Designing a nanobody against an N-acetyltransferase domain protein

The target is an N-acetyltransferase domain-containing protein from Nocardiaceae: MSTEVRLNTALERFEIHVDGAIAGYAEYQDTQSERAFVHTEIYPSYEGQGYGRDLLEAALNSTAADKLGALPMCPMVHHFIQTRPEYLVMVPHWARDSLNLPQ

The starting nanobody, numbered sequentially like the target, is: QVKLQESGGGLVQPGESLTLSCAVSVRDYLIITTGWYRQAPGKQREMVASINVNGETKYLDSVKGRFTVSRDNTKNTVKLQMNSLKPEDTAIYYCNALAFSRRDAGDYWGQGTQVTVSS

Predicted complex (target, then binder):
């Protein structure tokens, strides 16, 4: 079994591929300073197998490597970040109260 | 571009209800939070109620249980249902949005609508 997360710049999304088939994606829109994650989906047949975690770890690590902050504007990324302090630090302070995140 | 236009204000007696509505027109921006602020004469503008992109709500303590904020994304409107109105609720009510684009982020405001609760 092979798992790969790809950045699709044309569609503005990260994609997770499992044995060559797309299993899910995280769509984003960038500002000058932040990557806003606006929709994230794991297809039903791939749910519950850790692919959501693999996708979001890769997406957020890539975002940090690009020196961008993160705006969790979809439920899956929002929940993921709430439980992981290493990624919560990527959320700019101006957005934390409005997104119901700790200062 | 973010444009906000309030409606539904007016004069009511104590204990009555009003529904405020805000038409939200957005181009090239993403909205994080929409909501309502109010300002009485001689006082600072204060947050009354907000609803964020994930549907989470916040309320000023003095309006909890009486006011309800809701959003209809298909109609691009935000509403404030105000029940059991008191004279202390008298103020200009402003629709607000926290939004960002590729170029900036900030708060956007409507023109305000007057709510007057007779004493």
């Amino acid at each position: 079994m092979s798992t790969e997360v790809r950045l699709n710049t044309a569609l503005e999304r990260f994609e997770i591929h499992v044995d060559g088939a797309i299993a899910g994606y995280a769509e984003y829109q960038d500002t000058q300073s932040e990557r806003a994650f606006v929709h994230t989906e794991i297809y039903p047949s791939y749910e519950g197998q850790g692919y959501g975690r693999d996708l979001l770890e890769a997406a957020l690590n890539s975002t940090a490597a690009d020196k961008l902050g993160a705006l969790p504007m979809c439920p899956m990324v929002h929940h993921f970040i709430q439980t992981r302090p290493e990624y919560l630090v990527m959320v700019p302070h101006w957005a934390r109260d409005s997104l119901n995140l700790p200062q | 571009q973010v444009k906000l236009q309030e409606s539904g204000g007016g004069l009511v007696q104590p204990g009555e209800s009003l529904t405020l509505s805000c038409a939200v027109s957005v181009r090239d921006y993403l909205i994080i939070t929409t909501g309502w602020y109010r300002q009485a004469p001689g006082k600072q503008r204060e947050m009354v109620a907000s609803i964020n992109v994930n549907g989470e709500t916040k309320y000023l303590d003095s309006v909890k249980g009486r006011f309800t904020v809701s959003r209809d994304n298909t109609k691009n409107t935000v509403k404030l249902q105000m029940n059991s109105l008191k004279p202390e609720d008298t103020a200009i009510y402003y629709c607000n949005a926290l939004a960002f684009s590729r170029r900036d982020a900030g708060d956007y405001w409507g023109q305000g609508t007057q709510v007057t609760v007779s004493s």

All structures and binding changes described here are computed predictions, not experimental observations.

1. The binder's R102, in CDR3, forms a salt bridge with target E12. How should R102K rank against the starting design? Level with it, in predicted binding. Lysine gives up the bridge and only grazes target D30, T31 and Q32, so that pairing seems dispensable. R102 stays.

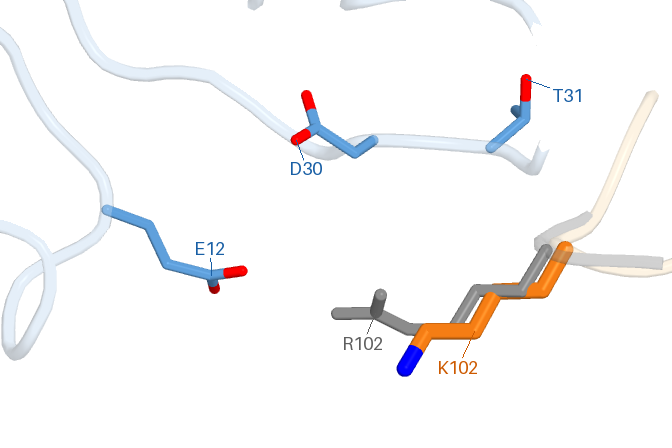
R102K near target E12, D30 and T31, with the old side chain gray, the new one orange and target residues blue. Only one of the repeated predictions is pictured each time, with dashes for its possible hydrogen bonds; some don't hold up in repeat predictions, and the text doesn't count them.

2. In CDR1, the binder's L30 rests against target Q29. Could you order L30W without worrying about losing binding? Yes, predicted binding improves, and this becomes the running best. Tryptophan touches both Q29 and V38 on the target's strands, and binder R102 gains a hydrogen bond to Q29, though binder I32 stops packing against target S98. The wider coverage may help in this setting.

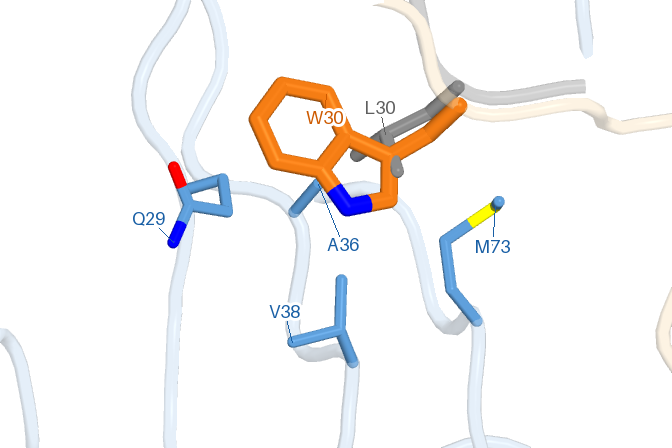
L30W with target Q29, A36, V38 and M73.

3. In the running best, CDR1's T33 only brushes target S98. Does T33A make a stronger binder, a weaker one, or no difference? A stronger one, the model predicts, so it is carried forward. Alanine also just brushes S98, but binder N54 gains a hydrogen bond to the backbone of target P72, and binder K58 now meets target N100. The smaller side chain perhaps lets CDR2 settle better.

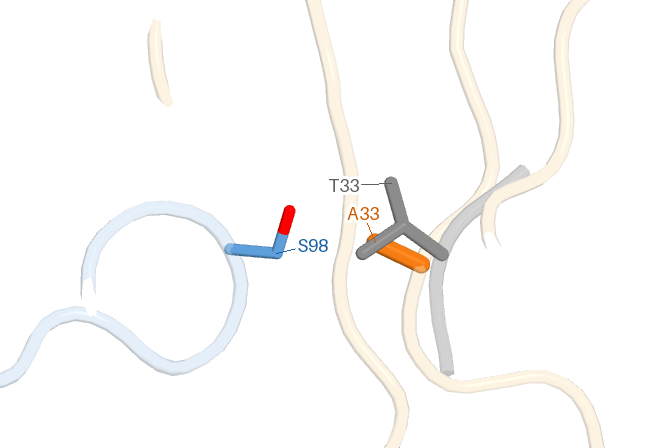
T33A beside target S98.

4. The binder's I32, in CDR1, sits against hydrophobic target residues M73, W94 and L99. Where should I32L rank against the running best? Below it, by prediction. Leucine keeps M73 and L99 but trades W94 for A95. The two side chains are isomers, so shape probably matters here as well as hydrophobicity.

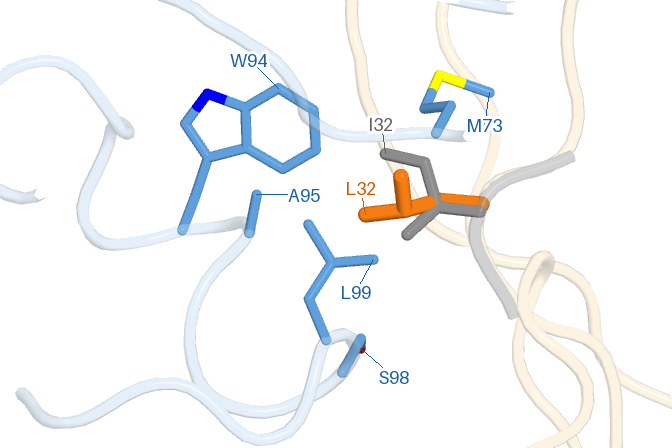
I32L among target M73, W94, A95, S98 and L99.

5. CDR2's N52 hydrogen-bonds to the backbone of target S98. Is N52E safe to order? No, predicted binding drops sharply. Glutamate finds no lasting contact, and the nanobody docks differently. A longer, negatively charged side chain is probably hard to accommodate against this stretch of backbone.

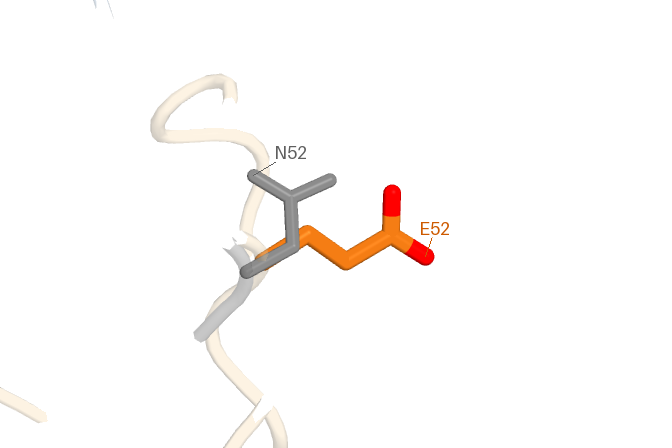
N52E, with the earlier binder laid onto the mutant's pose.

6. CDR3's F100 lies across target T31, A36, L71 and M73. Which bin does F100I belong in: stronger, weaker or unchanged? Unchanged, as computed, so F100 stays. Isoleucine retains only T31 and L71, suggesting that a smaller hydrophobic group can serve here.

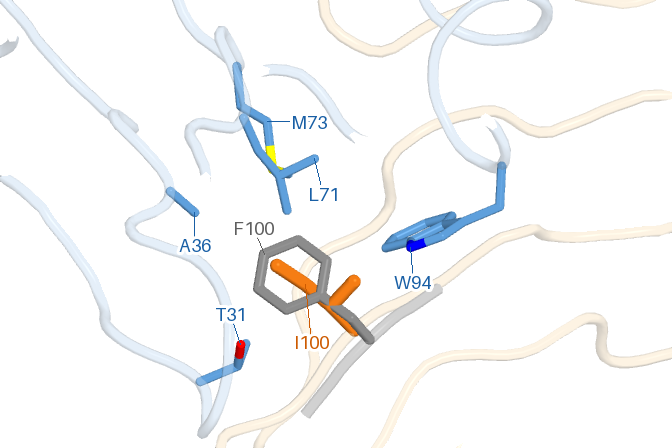
F100I with target T31, A36, L71, M73 and W94.

7. The binder's I31, in CDR1, makes only glancing contact with target M73. How should I31M compare with the running best? It is predicted to fall far below. Methionine has no stable contact, the pose shifts, and neighbouring I32 loses target M73, W94 and L99. New contacts with target S98, N100 and H78 do not compensate. Branched isoleucine may help hold the loop in shape.

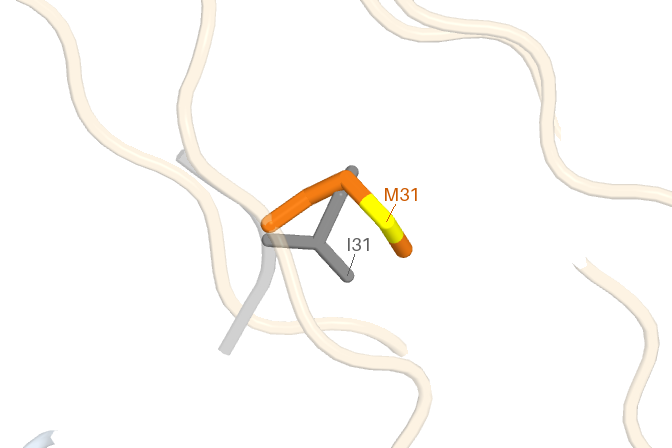
A close-up of I31M.

8. CDR3's L98 leans on target W94. Can you order L98I without fear for binding? No, binding is expected to drop. Isoleucine loses W94 and merely skims target S98. Branching closer to the backbone probably leaves it poorly placed to reach the ring.

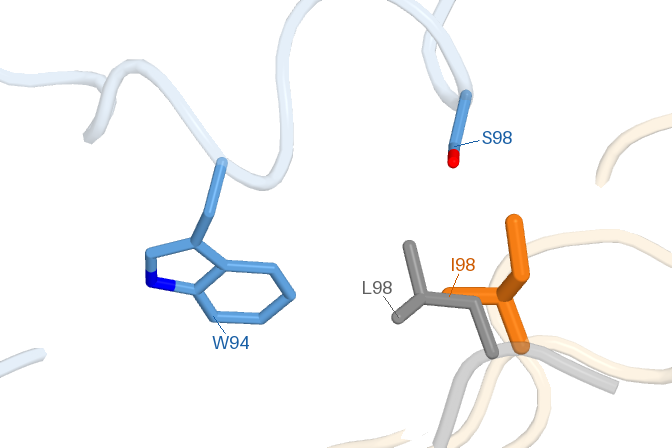
L98I with target W94 and S98.

9. Return to the binder's N52 and its hydrogen bond to the target S98 backbone. Is N52S stronger, weaker or unchanged? Predicted binding is unchanged, and N52 is kept. Serine only lightly touches target S98 and N100, and binder E56 loses its hydrogen bond to N100. A compact polar residue may suffice even without asparagine's bond.

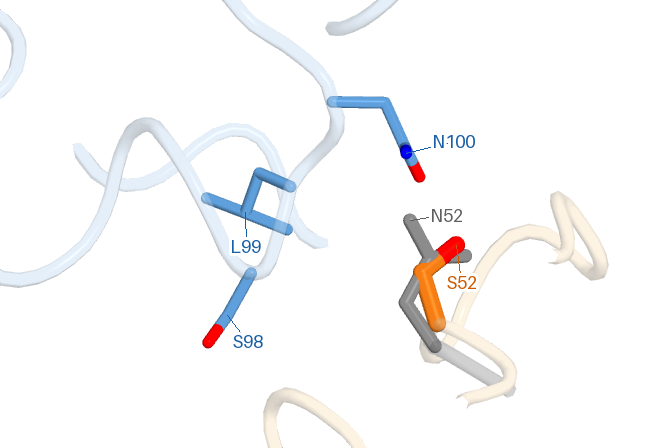
N52S near target S98, L99 and N100.

10. The binder's W30 covers target Q29 and V38. Where should W30T rank? Below the running best, the model says. Threonine hydrogen-bonds to Q29 but loses V38, and the hydrogen bonds from binder N54 to target P72 and binder R102 to target Q29 disappear. A short polar residue may suit this patch less than a larger hydrophobic one.

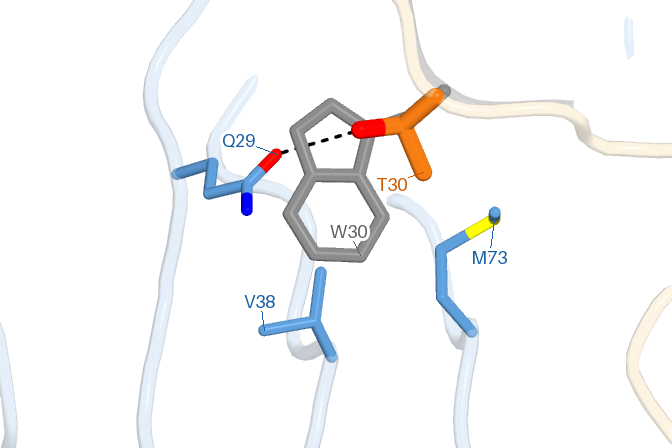
W30T with target Q29, V38 and M73.

11. Consider again the binder's N52, bonded to the backbone of target S98. Could you order N52A without worry? No, a large loss of binding is predicted. Alanine just grazes target S98, L99 and N100. Binder N54 switches its hydrogen bond from target P72 to H78, while binder A33 and E56 gain contacts with target S98 and N100. Since serine is tolerated, a small polar group seems to matter, though the contacts do not show why.

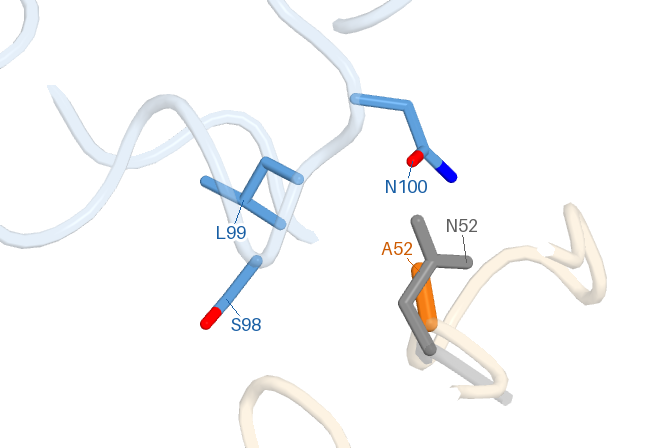
N52A beside target S98, L99 and N100.

12. CDR2's N54 hydrogen-bonds to the target P72 backbone and rests against target H78. Would you sort N54K as stronger, weaker or unchanged? Much weaker, by prediction. Lysine stays against H78 and hydrogen-bonds to it, but the P72 bond goes, as does the one from binder E56 to target N100. A positive charge may sit poorly by this largely nonpolar patch.

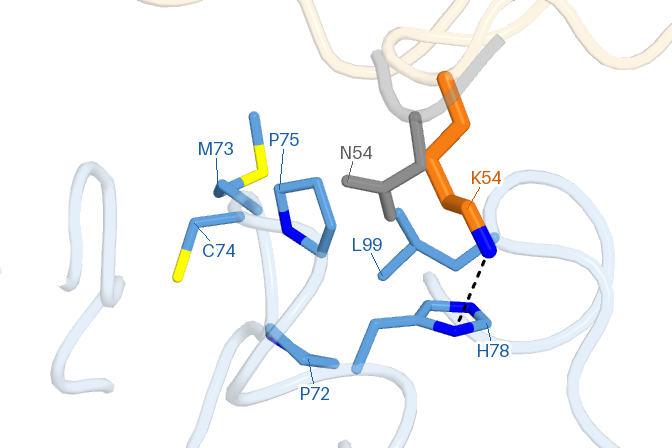
N54K with target P72, M73, C74, P75, H78 and L99.

13. CDR3's R103 has no consistent contact with the target. How should R103V rank against the running best? Level with it in the prediction, so R103 stays. Valine just reaches target Q32, and the position appears peripheral. Binder N54 loses its bond to target P72 at no evident cost.

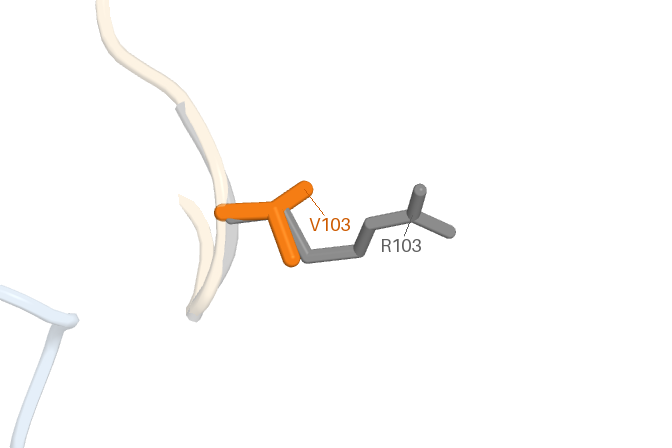
A close-up of R103V.

14. In the running best, the binder's N54 still bonds to the target P72 backbone and touches target H78. Is N54F safe to order? Yes, binding is predicted to improve, and this mutant becomes the running best. Phenylalanine spreads over target M73, C74, P75 and H78. Burying this surface under a ring probably outweighs losing the hydrogen bond and binder K58's contact with target N100.

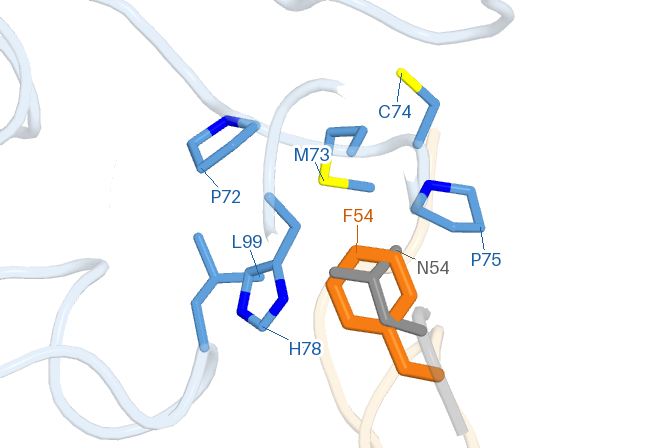
N54F with target P72, M73, C74, P75, H78 and L99.

15. With F54 in place, the binder's N52 keeps its bond to the target S98 backbone. Is N52G stronger, weaker or no different? Weaker, as modelled. Glycine hardly touches S98, although binder I32 now packs against it. Like alanine, glycine lacks a polar side chain, which again suggests that a compact one is useful.

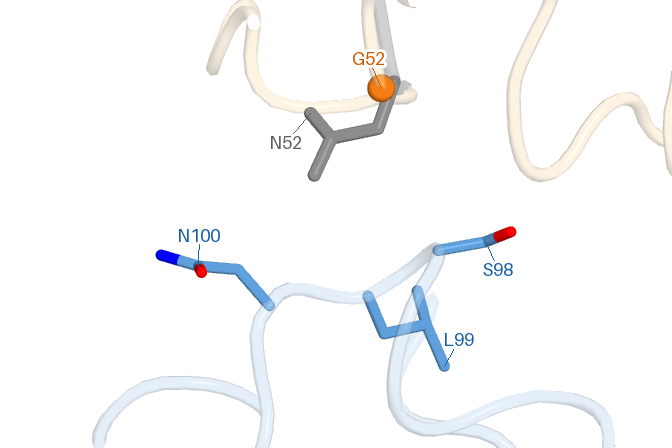
N52G near target S98, L99 and N100.

16. CDR2's E56 lies against target N100. Where does E56S stand against the running best? Level, in predicted binding, so E56 remains. Serine hydrogen-bonds to N100 instead, which suggests that the negative charge is unnecessary.

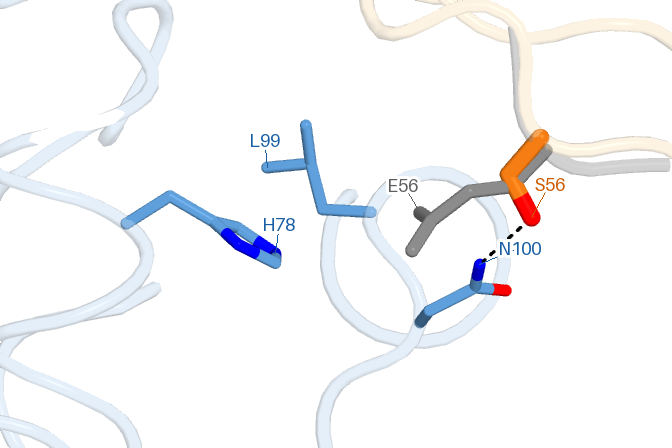
E56S with target H78, L99 and N100.

17. The binder's W30 still spans target Q29 and V38. Could you order W30L, a return to the original residue, without losing binding? Yes, predicted binding holds steady, though W30 is retained. Leucine only skims target Q29, V38 and M73. Binder R102 loses its bond to Q29, while binder I32 regains its packing on target S98. Tryptophan's earlier advantage may depend on the background, which now includes A33 and F54; the contacts do not settle this.

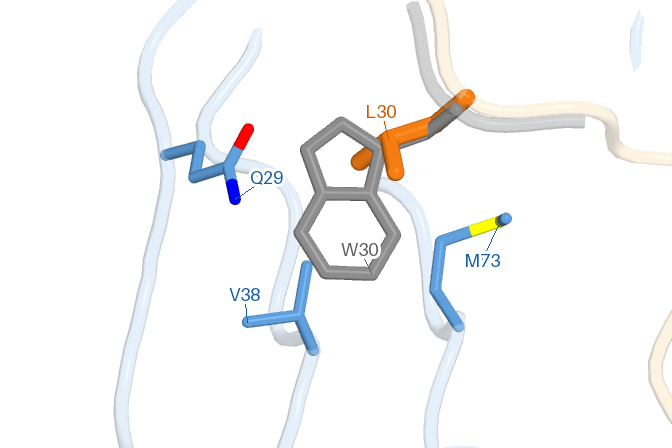
W30L with target Q29, V38 and M73.

The best design overall is L30W+T33A+N54F, predicted to bind far better than the start and with a confidently modelled interface: QVKLQESGGGLVQPGESLTLSCAVSVRDYWIIATGWYRQAPGKQREMVASINVFGETKYLDSVKGRFTVSRDNTKNTVKLQMNSLKPEDTAIYYCNALAFSRRDAGDYWGQGTQVTVSS

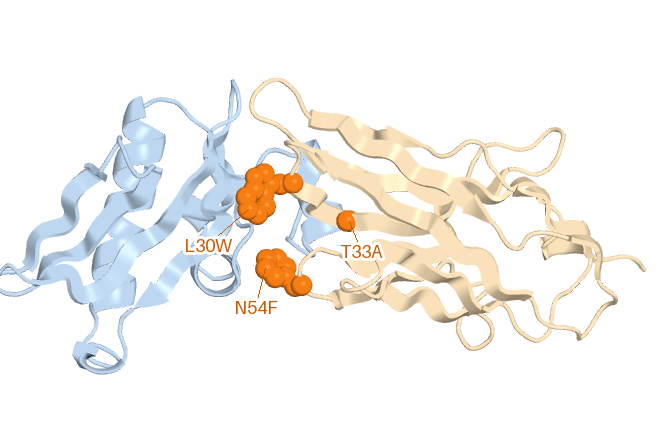
The final complex, with the target pale blue, the binder pale orange and side chains that differ from the start as orange spheres.

What does this target want from a binder? The predictions favor well-shaped hydrophobic side chains against its M73, W94 and L99. Keep binder I32 and L98, where even an isomer loses contact with W94, and keep I31, which seems to support the pose. They also favor an aromatic ring at binder position 54, over target M73 to H78, and a small alanine at 33. Position 52, facing the target S98 backbone, does best with a compact polar residue, asparagine or serine.

Elsewhere the predictions allow more freedom. Binder position 30 takes tryptophan or, in the final background, leucine; position 100 takes phenylalanine or isoleucine; and 56, 102 and 103 each tolerate the one substitution tried. Binder V53 on target M73, A105 on target W94 and the salt bridge from K58 to target D97 also line the interface but are untested. The predictions argue most strongly against methionine at 31, glutamate or alanine at 52 and lysine at 54, and also against threonine at 30 and glycine at 52.